User: One isoleucine on a target helix is ringed by side chains from two binder helices. The target is a Roadblock/LC7 domain-containing protein from a Thermoplasmatota archaeon, and the binder is a 66-residue minibinder.

Target sequence: MSTASSIEKILEDVKDDQEISDATLVSRSGTHIAGDVPEKAHRETYVAMSAILLGSAETATSELEDQLAYVLVELDNSRILIEDSGPSAILVLRLEEGADLEDILETTKQPIKDIQRSL

Starting binder: MVIRIRVSGKVSFEDILIALLYELIASFNPEEAYESVVGRVEKVLPDDPERRERVLRKLEEAYRRQ

Structure prediction before any mutation:
């Protein structure tokens, strides 16, 4: 069917790990591509914020030999993980309290590759 | 490398941006950190001139307090 339809499936599969409450695919220009945002978040603000956070961090670190892997926003009861998903997109995951970050980083590697293939 | 931002309490979009700015200033060249955040805000923030100006003003104020 469409690229967005297959990406929605990938994002739903990512969320099947019950420690991820929301999975959002965001363009590098800060627009919504697919997936859900947190219930109390304003969609346009959430996706713009995510793109600004990762893009600013990438620019600020561009002179270093070590590449930026992700940005993590730690809130009182949750965390927002923002991962590079290629030149066109950013994967944003809202993690439940107690989620295993290292496990999530490992398990999202293949979904990220699949997303890049669909774009 | 990873960038970690910690914000507590009732947080706004602007609070998170300021926290990013301070984290980048602490880790890298302060002026380059500031320009990277401002530049991305100008490029990415939705077409709402009043909000954009408010966000940019708050970032400038935060930078000056650094």
């Amino acid at each position: 069917m469409s690229t967005a339809s297959s990406i929605e499936k990938i994002l739903e599969d990512v969320k099947d790990d019950q420690e991820i409450s929301d999975a959002t695919l965001v363009s590098r220009s800060g627009t919504h591509i697919a997936g859900d945002v947190p219930e109390k978040a304003h969609r346009e603000t959430y996706v713009a914020m995510s793109a600004i956070l990762l893009g600013s961090a990438e620019t600020a670190t561009s002179e270093l030999e070590d590449q930026l892997a992700y940005v993590l926003v730690e809130l009182d009861n949750s965390r927002i993980l923002i991962e590079d998903s290629g030149p066109s997109a950013i994967l944003v995951l809202r993690l439940e309290e107690g989620a295993d970050l290292e496990d999530i980083l490992e398990t999202t590697k293949q979904p990220i590759k699949d997303i890049q293939r669909s774009l | 490398m990873v960038i970690r931002i910690r914000v507590s309490g009732k947080v706004s979009f602007e609070d998170i941006l300021i926290a990013l700015l301070y984290e980048l200033i602490a880790s890298f060249n302060p002026e380059e950190a500031y320009e990277s955040v401002v530049g991305r805000v100008e490029k990415v923030l939705p077409d709402d001139p009043e909000r954009r100006e408010r966000v940019l003003r708050k970032l400038e104020e935060a930078y000056r307090r650094q």

How do they fit together?

Reply: That isoleucine is the target's I52. The binder's first two helices cover the helical face around it, while its first strand pairs with the target's strand from V71 to E74. All structures and binding outcomes here are computed by a prediction model, not measured. Each mutant is compared with the reference, the best binder so far, and only a superior mutant's changes carry forward.

User: What happens with I to N at position 5 and L to M at position 20?

Reply: This mutant is far inferior by the score. On the binder's strand, N5 loses I5's contact with target V73 and its backbone hydrogen bond to L72. The binder's M1 shifts its pairing from target Q67 and A69 to Y70 and L72, suggesting the strand slips. In the first helix, M20 keeps target L53 and adds S56. Neither change is tested alone.

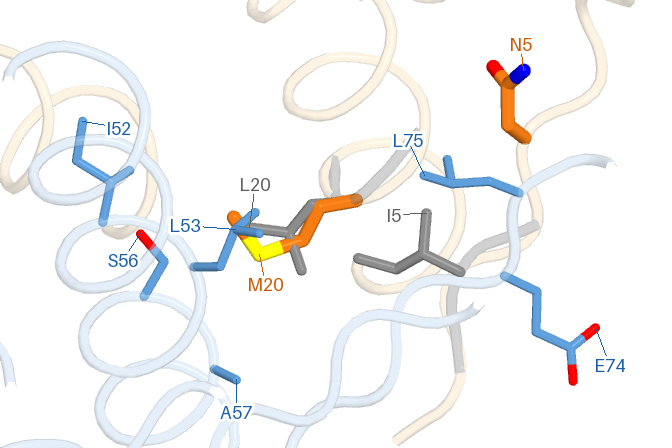
Changes at 5 and 20 near target L53, S56 and E74, with the old binder laid onto the new pose: old side chains gray, new orange, target residues blue. These views use one predicted model apiece and draw its polar contacts as dashes; a bond that most other predictions lack is treated as absent in the text.

User: And I to L at position 16 with L to R at position 17?

Reply: By the score, the pair is greatly inferior, and no reliable pose emerges. In the reference's first helix, I16 touches target M49, L53 and V73, and L17 touches I52. An arginine's charge plausibly suits this greasy patch poorly.

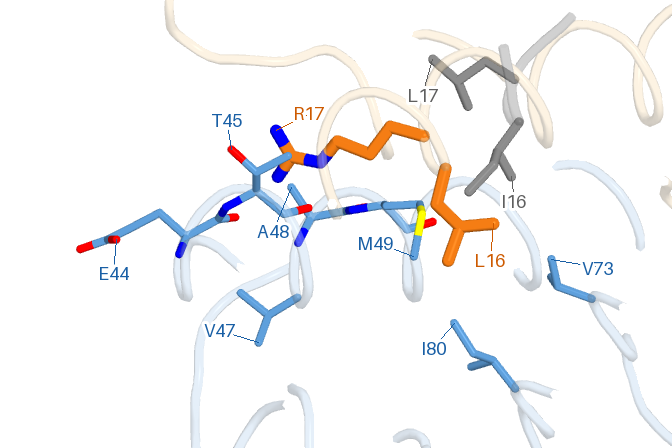
Changes at 16 and 17, laid onto the reference pose near target A48, M49 and V73.

User: What about G to H at position 9?

Reply: It is much inferior by the score, with no dependable placement. The backbone of the binder's G9 hydrogen-bonds to target D76. This loop may need glycine's flexibility or small size.

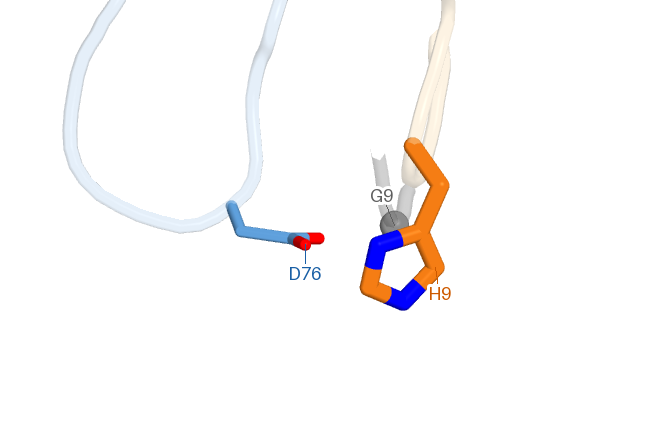
G to H at position 9, beside target D76.

User: R to K at position 6, plus L to A at position 45?

Reply: The score rates this far inferior. On the strand, K6 still touches target E74 but lacks R6's salt bridge, perhaps because lysine is shorter. The binder's loop residue L45 only grazes target I52, and A45 makes no lasting contact. Either loss could matter.

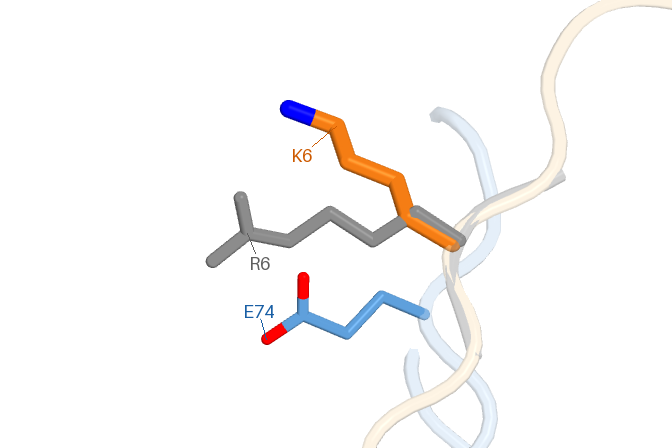
R to K at position 6, beside target E74.

User: How about R to V at position 4 and V to I at position 44?

Reply: This mutant is superior by the score and becomes the reference. The binder trades R4's hydrogen bond to target Y70 for V4's packing against L72 and E74, and valine generally favors strands. In the second helix, I44 keeps target S29, A48 and I52 and adds A51. This comparison cannot divide the credit.

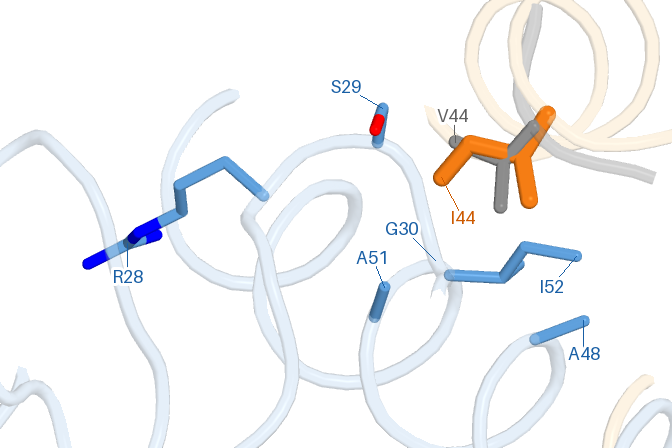
V to I at position 44, among target S29, A48, A51 and I52.

User: M to V at position 1 with I to K at position 3?

Reply: Together they are markedly inferior by the score. At the binder's tip, V1 loses M1's contacts with target T61 and L64 and its hydrogen bond to D66. K3 preserves the backbone pairing with target Y70 and L72 but probably brings charge into nonpolar surroundings.

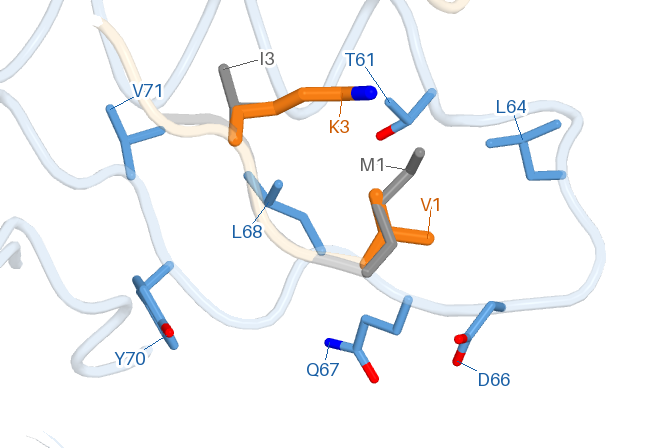
Changes at 1 and 3, near target T61, L64, L68 and Y70.

User: What does L to I at position 24 do?

Reply: It leaves the binder far inferior by the score. In the first helix, L24 touches target A57 and A60, whereas I24 reaches only A60. The binder's R40 also loses its hydrogen bond to the backbone of target G55. Branching nearer the backbone may fit poorly against this helix.

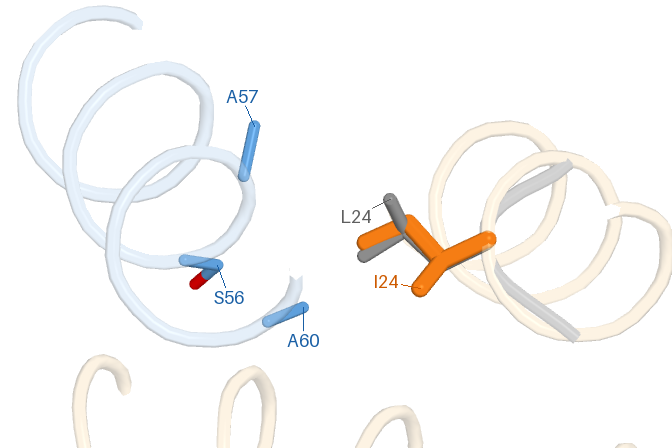
L to I at position 24, facing target S56, A57 and A60.

User: And I to W at position 16 with R to Y at position 51?

Reply: The result is inferior by the score. The bulky W16 gives up target M49, keeps L53 and reaches V73, L75 and I80, while the binder's F13 loses target I52. In the third helix, Y51 replaces R51's hydrogen bond to target T45 with packing on M49. The new contacts apparently do not repay the losses.

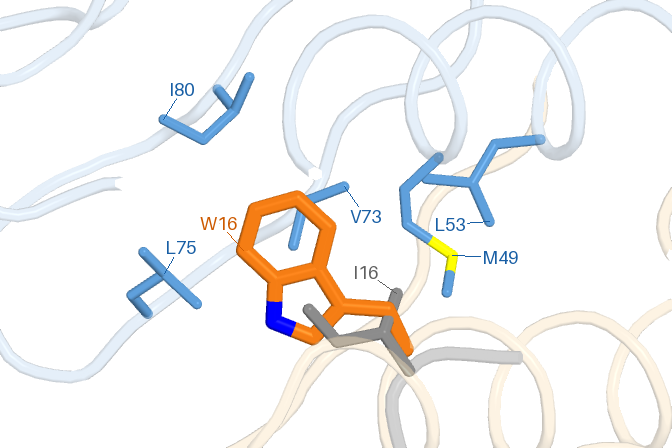
I to W at position 16, among target L53, V73, L75 and I80.

User: I to H at position 5, plus L to Y at position 45?

Reply: Going by the score, this is far inferior, and the pose is uncertain. In the reference, I5 touches target V73 and L45 rests on I52. Both mutants with a polar residue at position 5 fare badly, hinting at a hydrophobic requirement, though each carries a second change.

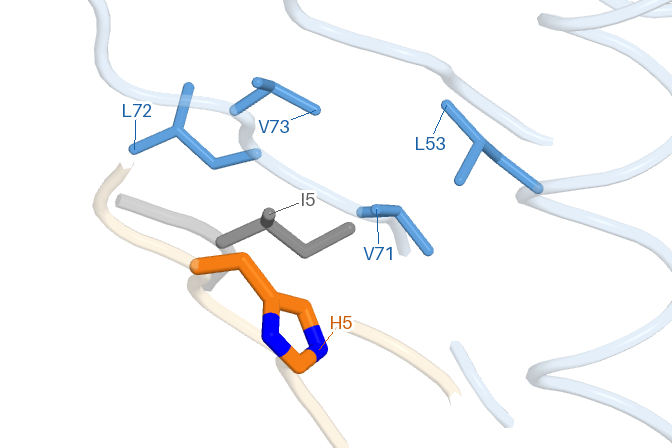
I to H at position 5, near target L53, L72 and V73.

User: What about I to L at position 3?

Reply: Leucine is inferior by the score. It keeps the backbone bonds to target Y70 and L72 and adds contact with V71, but the binder's F13 and L17 lose target I52, and its R40 loses the bond to G55. A differently shaped strand residue may unsettle the helices.

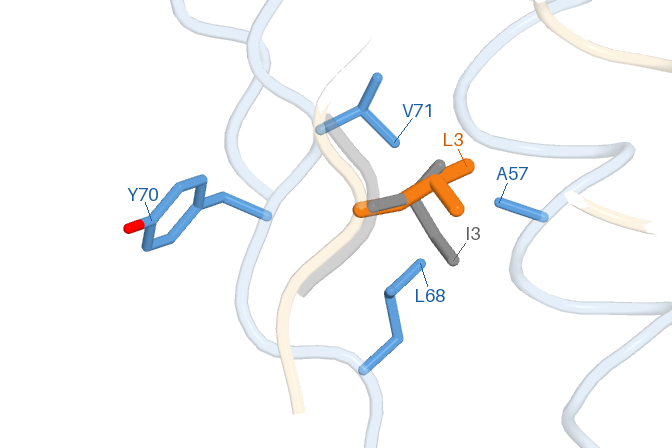
I to L at position 3, near target A57, L68, Y70 and V71.

User: L to T at position 20 and L to D at position 24?

Reply: The score marks the pair as greatly inferior, and the model cannot place it with confidence. The reference's leucines cover target L53, A57 and A60. Smaller polar replacements probably pack poorly there, and burying aspartate is costly.

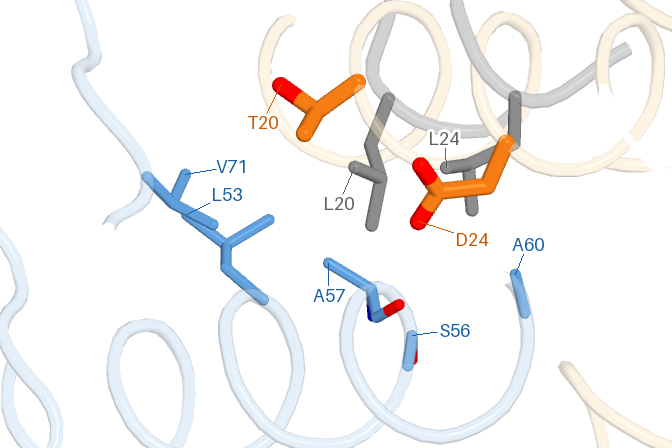
Changes at 20 and 24, laid onto the reference pose near target L53, A57 and A60.

User: How does S to I at position 36 fare?

Reply: By the score it is superior, so it joins V4 and I44 in the reference. In the second helix, S36 hydrogen-bonds to the backbone of target S56 and touches T59 and A60. I36 gives up that bond and packs against all three. The binder's I3, V11 and F28 gain contacts, although its M1 loses some. Nonpolar coverage seems worth more here than the hydrogen bond.

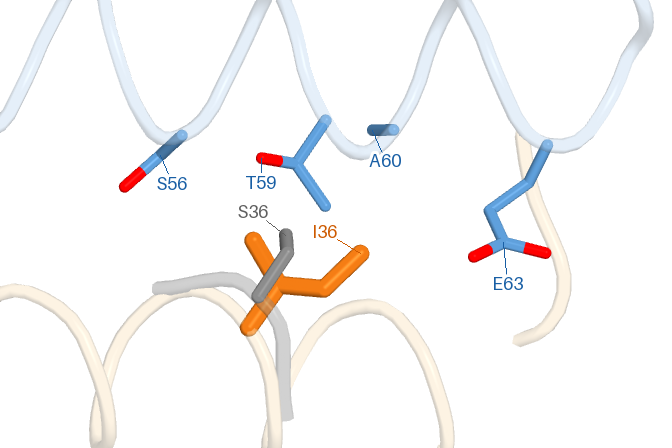
S to I at position 36, facing target S56, T59 and A60.

User: And I to N at position 3?

Reply: That mutant is inferior by the score, by a wide margin. N3 keeps the backbone pairing but loses I3's packing against target A57 and L68. Together with the leucine result, this suggests that both greasiness and shape count.

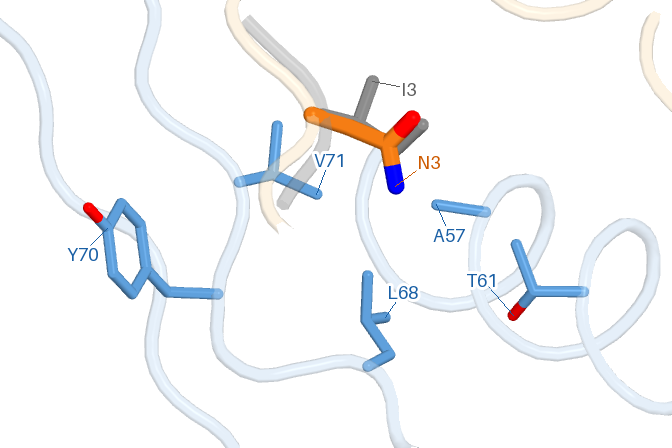
I to N at position 3, near target A57, L68 and Y70.

User: V to T at position 41?

Reply: The score is about level. In the second helix, both residues touch target I52, and threonine's similar shape probably lets it stand in. The reference keeps valine.

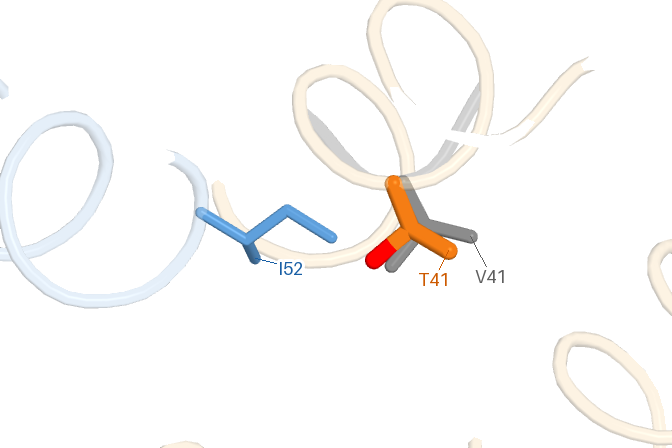
V to T at position 41, beside target I52.

User: What about I to L at position 16 alone?

Reply: It is roughly equal by the score. L16 keeps target M49 and loses L53, while the binder's R40 regains its bond to G55. This points to R17 as the likelier problem in the earlier pair, although the reference has since changed.

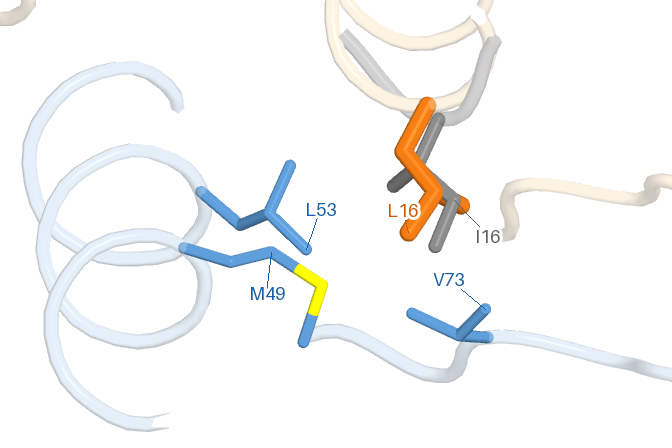
I to L at position 16, near target M49, L53 and V73.

User: V to I at position 2?

Reply: The score is essentially unchanged. Either residue lies against target Y70, so the extra carbon seems to add little.

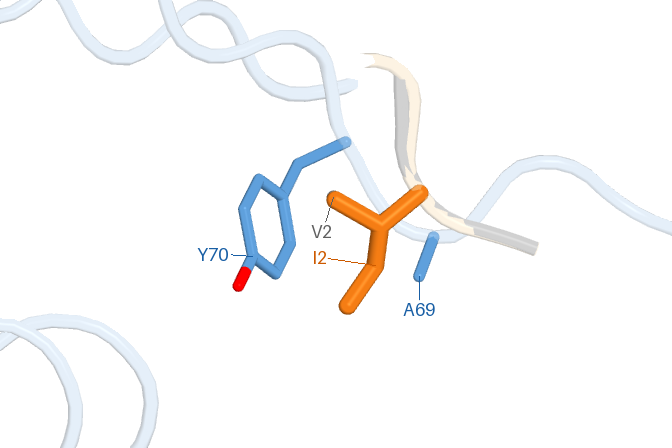
V to I at position 2, beside target A69 and Y70.

User: And I to V at position 44?

Reply: The reversal is comparable by the score. V44 keeps target A48 and I52 but loses S29 and A51. That suggests V4 supplied the earlier gain, though I36 is now present too. The reference retains I44.

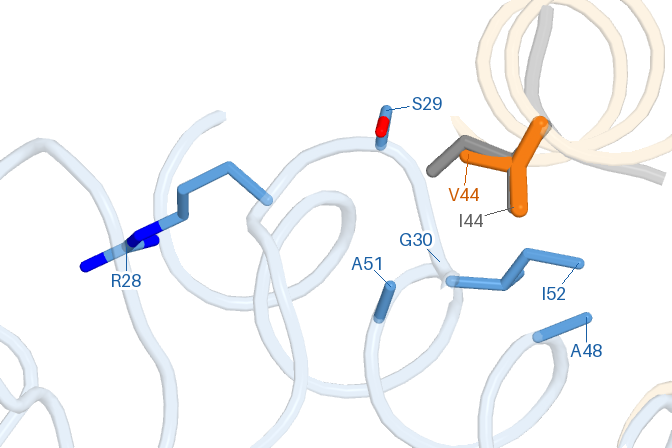
I to V at position 44, near target S29, A48, A51 and I52.

User: V to T at position 41 together with D to G at position 47?

Reply: This is neither superior nor inferior by the score. T41 now just brushes target I52, and the binder's loop position 47 makes no persistent contact with either residue. The binder's F13 gains target I52 as its L17 loses it, which may even out.

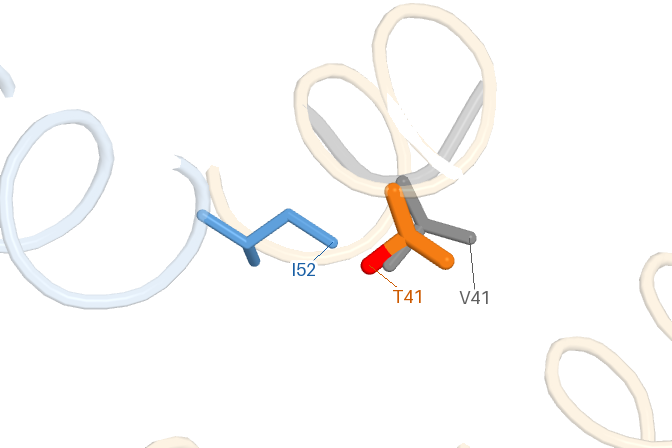
V to T at position 41, near target I52.

User: What about V to E at position 41?

Reply: Glutamate is far inferior by the score and yields no trustworthy pose. Since threonine is tolerated, the likely trouble is a longer, charged side chain where V41 meets target I52.

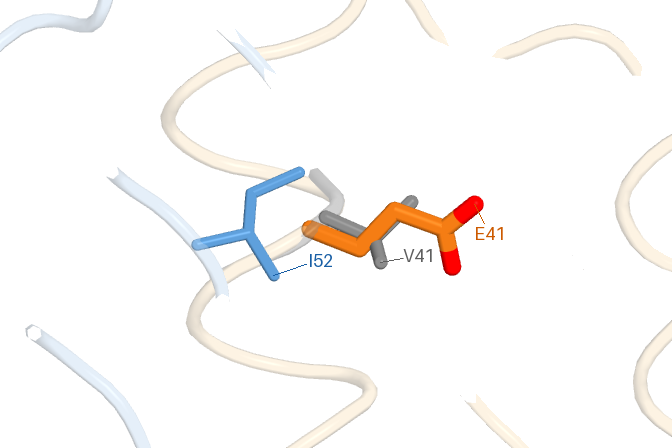
V to E at position 41, next to target I52.

User: Which design comes out best?

Reply: The reference carrying R to V at position 4, S to I at position 36 and V to I at position 44. It is superior to the start by the score, and its interface is confidently predicted.

Final binder: MVIVIRVSGKVSFEDILIALLYELIASFNPEEAYEIVVGRVEKILPDDPERRERVLRKLEEAYRRQ

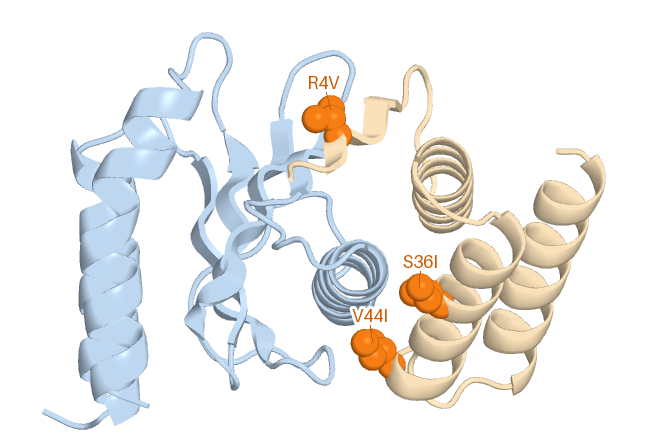
The final complex, with the target pale blue, the binder pale orange and side chains differing from the start as orange spheres.

User: What does this target want from a binder?

Reply: The predictions favor a strand paired with the target's Y70 to E74, with isoleucine at binder position 3 and glycine at 9. Evidence from paired changes also supports V4, I5 and an R6 salt bridge to target E74.

Against the target's helical face, they favor hydrophobic side chains: leucine at binder position 24, isoleucine at 36 and probably leucines at 17 and 20. Binder positions 2 and 44 accept valine or isoleucine, 16 accepts isoleucine or leucine, and 41 accepts valine or threonine.

They disfavor charge beside target I52, polar residues facing target L53, A57 and L68, and even a swap between leucine and isoleucine at binder positions 3 and 24.